Fitting a helical minibinder to a cupin surface

The site on this cupin, from a Verrucomicrobiota bacterium, posed a problem of mixed chemistry. Its strands and loops presented aliphatic and aromatic side chains among charged ones, so a partner had to cover oily surface without burying a charge unpaired.

Target sequence: MERVRAELARKAEALMTWKPIPLSTFRRVLPPEIRSAWVFILRAGADTGAERHPNSHQRMMSFEGSGDLQTGDPGQWQSNILISDPAAPLEQRWISIPPNVWHRPVVGRDADWAVVSFHTVEAHELIEEKPDTSSKSGTKQMKYLATKVRRKS

Starting minibinder, 89 residues: MSRRKSEAELIEELRELLAEEDDEDFDDEDEEEDLFDFVIEMLEMIGRSPGDGGWLAYMLEQIKKMPPGRRRRAAAFVQAFADFMRAFQ

In silico complex, binder last:
Amino acid sequence: MERVRAELARKAEALMTWKPIPLSTFRRVLPPEIRSAWVFILRAGADTGAERHPNSHQRMMSFEGSGDLQTGDPGQWQSNILISDPAAPLEQRWISIPPNVWHRPVVGRDADWAVVSFHTVEAHELIEEKPDTSSKSGTKQMKYLATKVRRKS
Amino acid sequence: MSRRKSEAELIEELRELLAEEDDEDFDDEDEEEDLFDFVIEMLEMIGRSPGDGGWLAYMLEQIKKMPPGRRRRAAAFVQAFADFMRAFQ
């Protein structure tokens, strides 16, 4: 069991690494509805699976690399290719993801993809909803930060 | 600071930094940590900037202090963030 958990944690880190940035960092610069920012580095070749956020309006800024932030419903994905060229139209570098919209980042194999996501809730309140065929609703919700295994040192 | 630059002057400085010719390959031996730390540093730097719309001027001053190999990347980040601020409406 411990070996299996360690392997699953290592596979998750192989797909992406991330960090939330506290609200106090931004209170004088960002619009007041933005309550947290999250830095993500998604690995080349990653497909991190579908999720949605029932309690936040996410905005995502593509900074380096490129990826396909697919939106819609599982089985009915719409591609949204995001690139990071500052001369490109904004719609190719930024996306607004309203609450409850399913999204699935898919990264090509050539380069990692660096993005910043802005959320309208504080980091500790962000809810992640994932598909779950074992539940009555077909999904499972948890606080985003609660999905991480914390080990005692 | 005795005088604040206009927004148009700041935007032009940003464009000049983005147009800087650069093929300084600084070797990406640890891209993940370097890029991740870079983005976090940029966001924290923006957070330390003055209120009242002075953040762009502050960031341009900080970029000028950076090694040449980082200036274009930092300017690209600042432009992306400014575009986000404008589009947020």

All structures and binding effects here were computed, not measured, and may be mistaken. The binder faced the target mainly through helices 2 and 4. Each trial applied several swaps to the template, the best binder so far, and they were carried forward only where stated.

1. E32D, F36D and D83R were tried first. In helix 2, E32 had no steady partner and F36 lay against target T17, W18, K19, V39 and I41; in helix 4, D83 paired with target R93. The variant underperformed badly in silico and had no reliable pose. Carboxylate on a largely nonpolar patch and arginine facing arginine were both plausible causes.

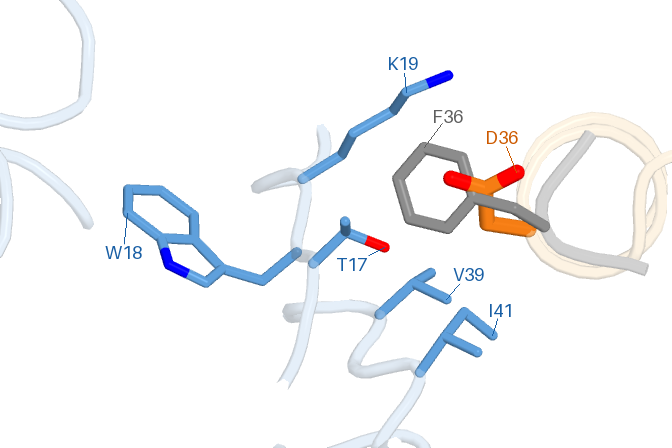
F36D, with the old side chain gray, the new one orange, and target T17, W18, K19, V39 and I41 blue. Only one of the repeated predictions is pictured each time, with dashes for its possible hydrogen bonds; some don't hold up in repeat predictions, and the text doesn't count them.

2. S49M, F77Y and F84W changed a loop serine grazing target V29 and two helix 4 rings: F77 on target M61 and F63, and F84 on target R59, W94 and F118. The calculation strongly disfavored the set. No dependable pose emerged, perhaps because the enlarged rings no longer fitted.

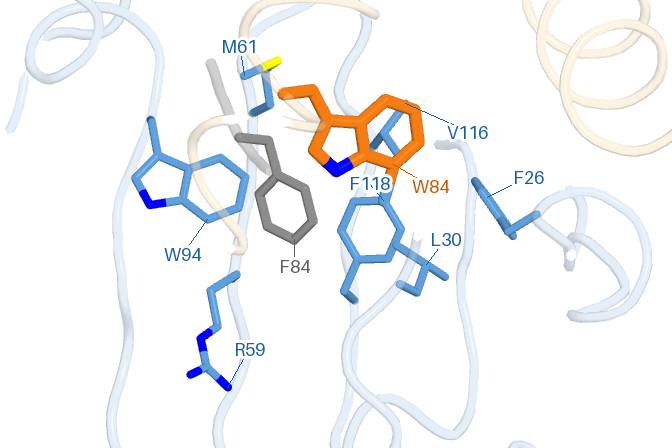
F84W beside target R59, W94 and F118.

3. L35D and V39D in helix 2 came with Q79R in helix 4. L35 had touched target I41, F63, E64 and A114, binder V39 had met target V39 and F63, and Q79 had skimmed target P86. This design fell far below the template in silico and could not be placed confidently. Stripping water from two aspartates against hydrophobic strands was probably costly.

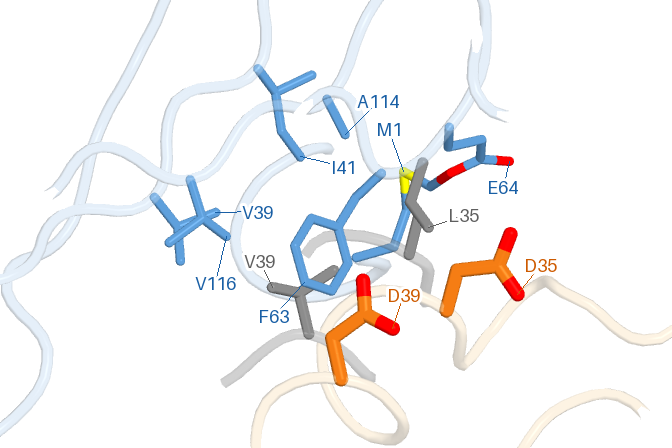
L35D and V39D near target V39, I41, F63 and E64.

4. E32Y and F77L replaced an unengaged glutamate and the ring resting on target M61 and F63. The pair was heavily disfavored by the calculation, and its pose was uncertain. Leucine may have covered that surface less well than a flat ring, although the tyrosine could also have interfered.

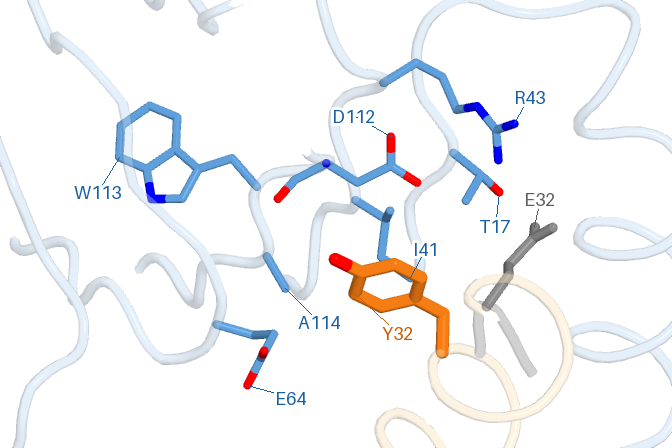
E32Y near target T17, I41 and R43.

5. E32Q revisited that glutamate, alongside F84I and F88Y. F84 had contacted target R59, W94 and F118, and F88, in the binder's tail, target P31, I34 and R59. The variant underperformed by a wide margin in silico. Q32 reached target I41, I84 traded target R59 for M61, and Y88 added target W94. Losing a ring suited to aromatic and arginine neighbors may have outweighed these additions.

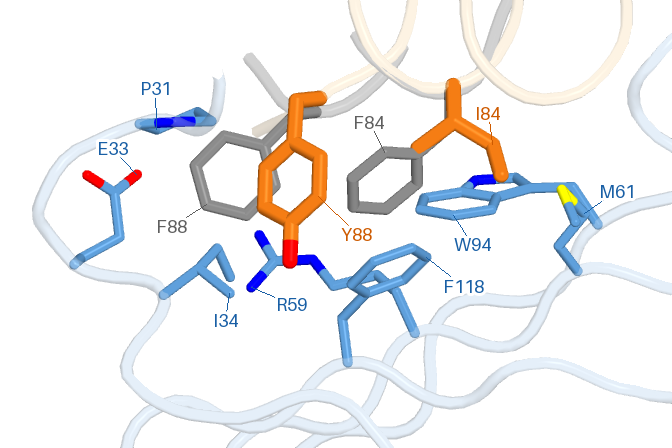
F88Y and F84I among target P31, I34, R59, W94 and F118.

6. F36I, L43K and Q79R altered the ring on the target patch around W18 and I41, a helix 2 leucine on target F26 and V116, and the glutamine near target P86. The calculation favored the result, which became the template. I36 kept the ring's partners, and R79 still only brushed P86. K43 lay along target I21 and F26 and hydrogen-bonded to the P22 backbone, while binder L18 reached target P86 and the binder's G47 backbone bonded to target T25. Lysine's nonpolar stem and polar tip may have suited this spot, but no swap was tested alone.

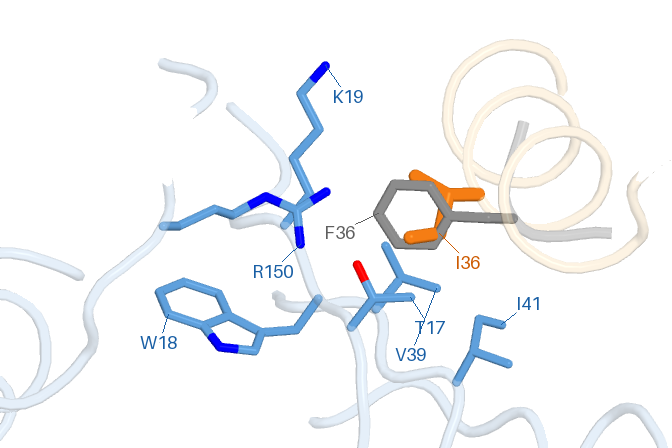
F36I against target T17, W18, K19, V39 and I41.

7. K43F replaced that lysine, and M85Q a helix 4 methionine touching target L30 and P31. The design outperformed the template in silico and took its place. F43 gave up the bond to target P22 but spread across I21, T25, F26, V116 and F118. Q85 stayed on target L30 and hydrogen-bonded to the V29 backbone. Fuller packing of an aromatic hollow, the new polar bond, or both could explain the gain.

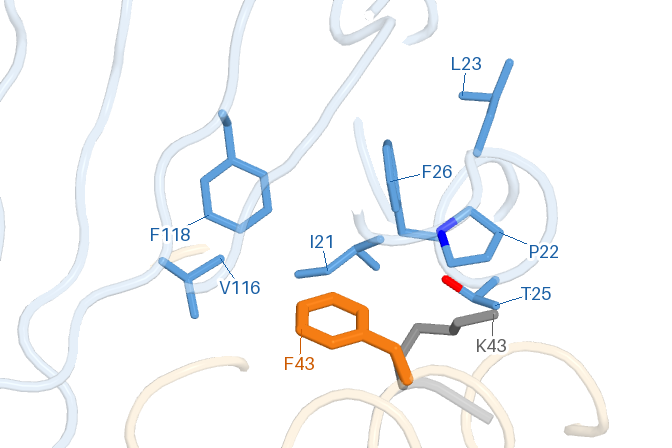
K43F among target I21, T25, F26, V116 and F118.

8. E29D, F38D and P50A changed an unengaged helix 2 glutamate, a ring on target F63 and a loop proline grazing target R28. They were disfavored by the calculation. Neither aspartate found a steady partner, and although the A50 backbone bonded to target R28, those of binder G47 and S49 let go of it. Uncovering F63 or loosening the loop probably contributed.

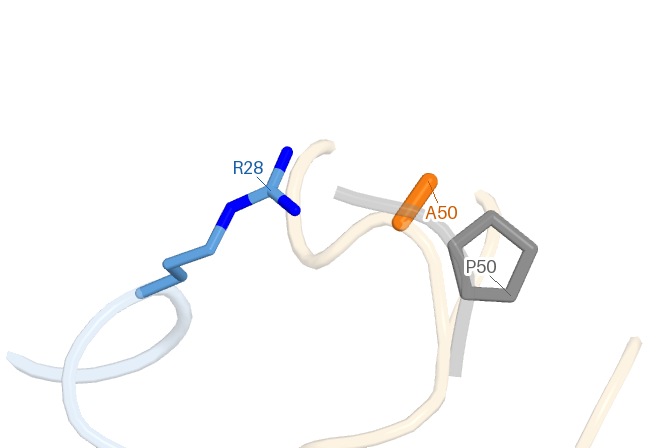
P50A beside target R28.

9. E29D returned with F43Y and G47L. F43 had filled the hollow at target F26, and G47, ending helix 2, had bonded through its backbone to target T25 and R28. In silico the variant underperformed severely, leaving no trustworthy pose. A buried hydroxyl, or a side chain where glycine had allowed close approach, may have pushed the partners apart.

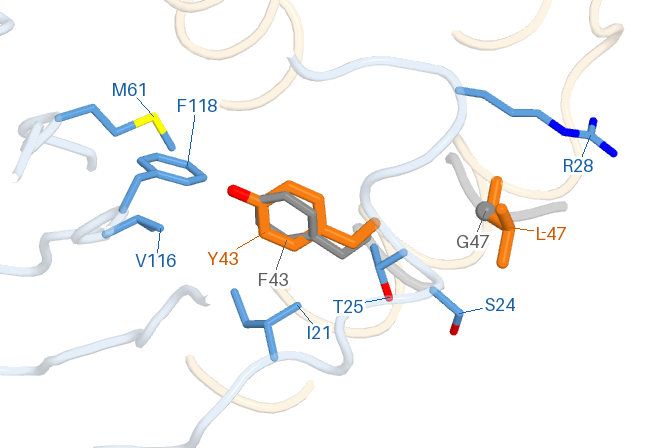
F43Y and G47L near target I21, T25, R28 and F118.

10. I36W, R73Y and Q85W introduced three aromatics. I36 had touched target W18, K19, V39 and I41; R73, in helix 4, had lain on target F63 and formed a salt bridge with E64; Q85 had held the target's V29 backbone. The calculation strongly disfavored them and settled on no convincing pose. Crowding and the loss of polar links were both possible reasons.

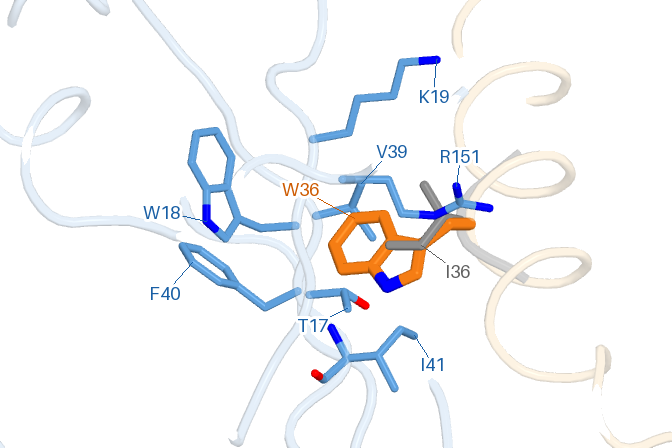
I36W, laid onto the template's pose, near target W18, K19, V39 and I41.

11. L35K and W55M replaced a leucine on target I41 and E64 and a helix 3 tryptophan on target V29. This pair underperformed in silico. K35 formed a salt bridge with target E64 but left I41, and M55 scarcely reached V29. The added ion pair apparently did not repay the lost nonpolar packing.

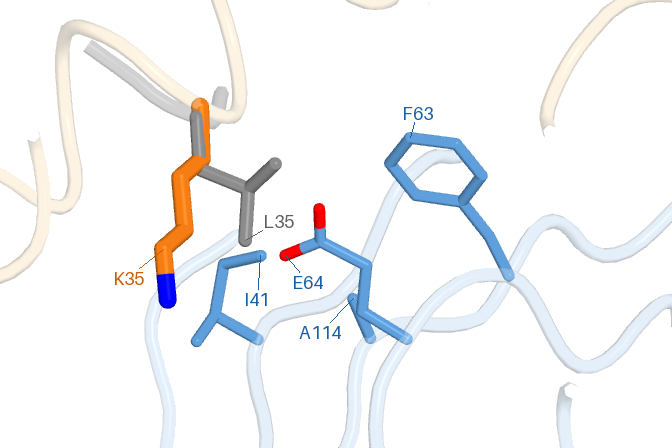
L35K beside target I41, F63, E64 and A114.

12. E32Y and A76F put rings in place of an unengaged glutamate and a helix 4 alanine just reaching target P86. The outcome was sharply disfavored by the calculation. Without a credible pose the cause stayed unclear, though there may have been too little room at either position.

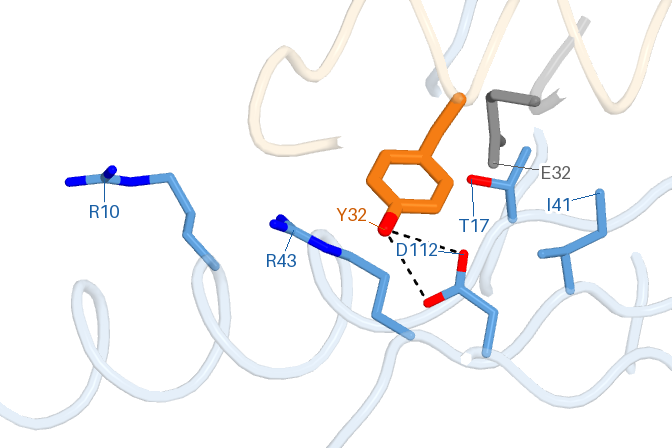
E32Y near target R10, T17, I41 and R43.

13. I36E, S49R and Q85I changed the isoleucine beside target W18, a serine whose backbone bonded to target R28, and the glutamine bonded to target V29. The variant underperformed its template in silico. E36 kept its packing and hydrogen-bonded to target T17 and the W18 backbone, R49 merely grazed target V29, and I85 rested on V29 and L30. Lost bonds to the target's R28–V29 loop and thinner packing by binder F43 may have outweighed the gains.

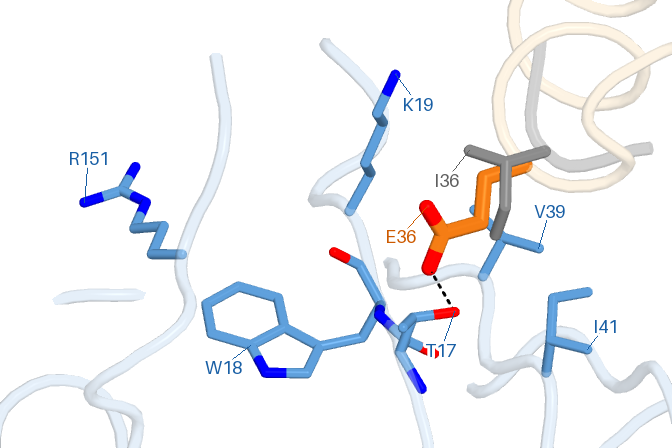
I36E against target T17, W18, K19, V39 and I41.

14. I36M, I46L and R73N altered the same isoleucine, another in helix 2 on target V29, and the arginine paired with target E64. The calculation disfavored this set by a large margin. M36 and L46 retained their predecessors' partners, whereas N73 lost the salt bridge and hardly met target F63, making it the likeliest cause.

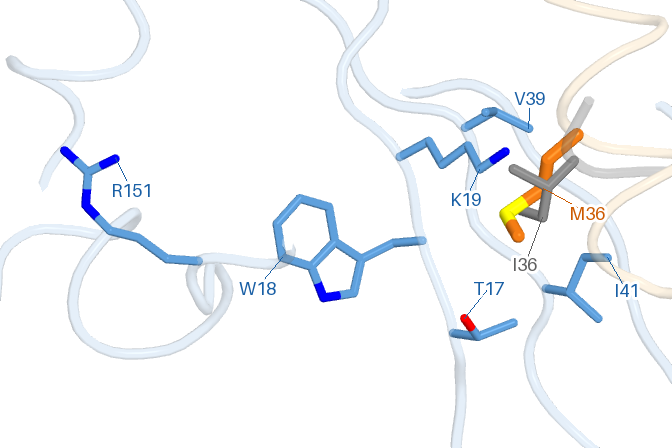
I36M against target T17, W18, K19, V39 and I41.

15. I36A and Q85L shortened the side chain on target W18, K19, V39 and I41 and removed the amide bonded to target V29. The design was about level with the template in silico and was not adopted. A36 kept only target K19 and V39, and L85 only target L30, while binder S49 gained a hydrogen bond to target R28. Neither old side chain seemed essential, unless opposing effects canceled.

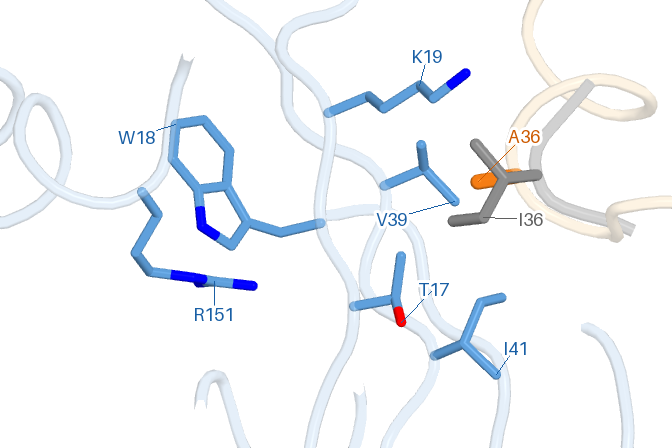
I36A near target W18, K19, V39 and I41.

16. E31D and D37N in helix 2 accompanied R73H. E31 had no steady partner, D37 had skimmed target K19, and R73 had engaged target F63 and E64. The variant greatly underperformed in silico. D31 and N37 remained peripheral, but H73 made only glancing contact with F63 and E64. Histidine, shorter and mostly neutral, probably could not supply arginine's reach and charge.

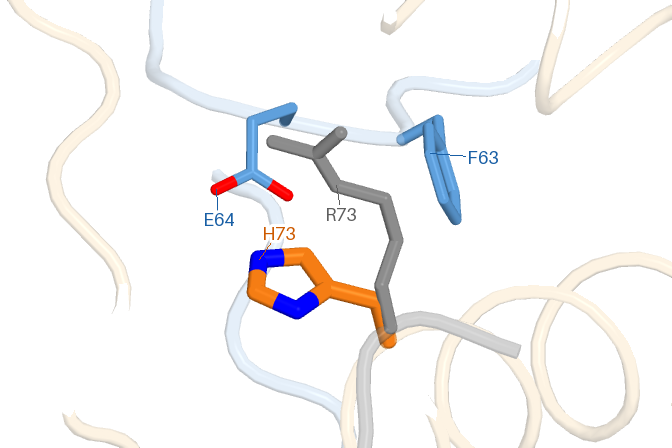
R73H beside target F63 and E64.

17. I46V, F81I and A82L changed the isoleucine on target V29, a helix 4 ring on target V29, L30 and F118, and the ring's unengaged neighbor. The calculation favored the combination, and it became the template. V46 held target V29, I81 held V29 and L30, and L82 stayed clear of the target. The binder's P50 backbone bonded to target R28 and binder D83 reached target L90, although binder F43 and F77 lost some packing and R79 neared the like charge of target R93. Smaller side chains may have let the helices settle differently, but these mixed changes did not clearly explain the gain.

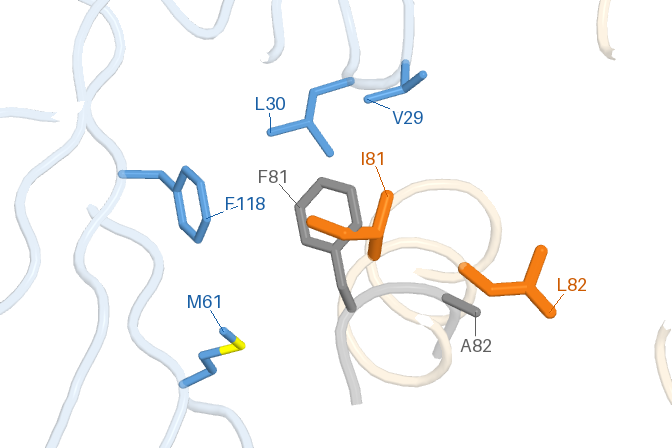
F81I and A82L near target V29, L30, M61 and F118.

That last template was the best design overall and far outperformed the start in silico. It carried F36I, L43F, I46V, Q79R, F81I, A82L and M85Q, and its interface was predicted with confidence.

Final sequence: MSRRKSEAELIEELRELLAEEDDEDFDDEDEEEDLIDFVIEMFEMVGRSPGDGGWLAYMLEQIKKMPPGRRRRAAAFVRAILDFQRAFQ

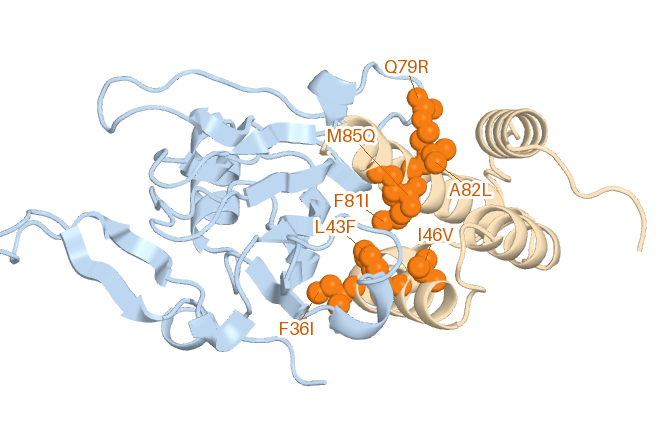
The final complex, with the target pale blue, the binder pale orange and the side chains that differ from the start as orange spheres.

For this target, the predictions favored a hydrophobic face with a few well-placed polar links, though grouped swaps left each position's role an inference. The face used aliphatic binder residues at 35, 39 and 40 over the target's strands, phenylalanines at 38 and 77 on target F63, and phenylalanines at 43 and 84 around target F26, W94 and F118. Modest branched side chains at binder 46 and 81 sufficed, with W55, to cover target V29, and isoleucine served at binder 36, where alanine also seemed tolerable.

Among polar links, the predictions most consistently favored binder R73 opposite target E64. The best design also kept D83 opposite target R93, and G47 with its adjoining loop close enough for backbone bonds to target T25 and R28. The changes to avoid, on this evidence, were charges at binder 35, 36, 38 or 39, replacement of R73, F77 or F84, and added bulk at 32, 47 or 76.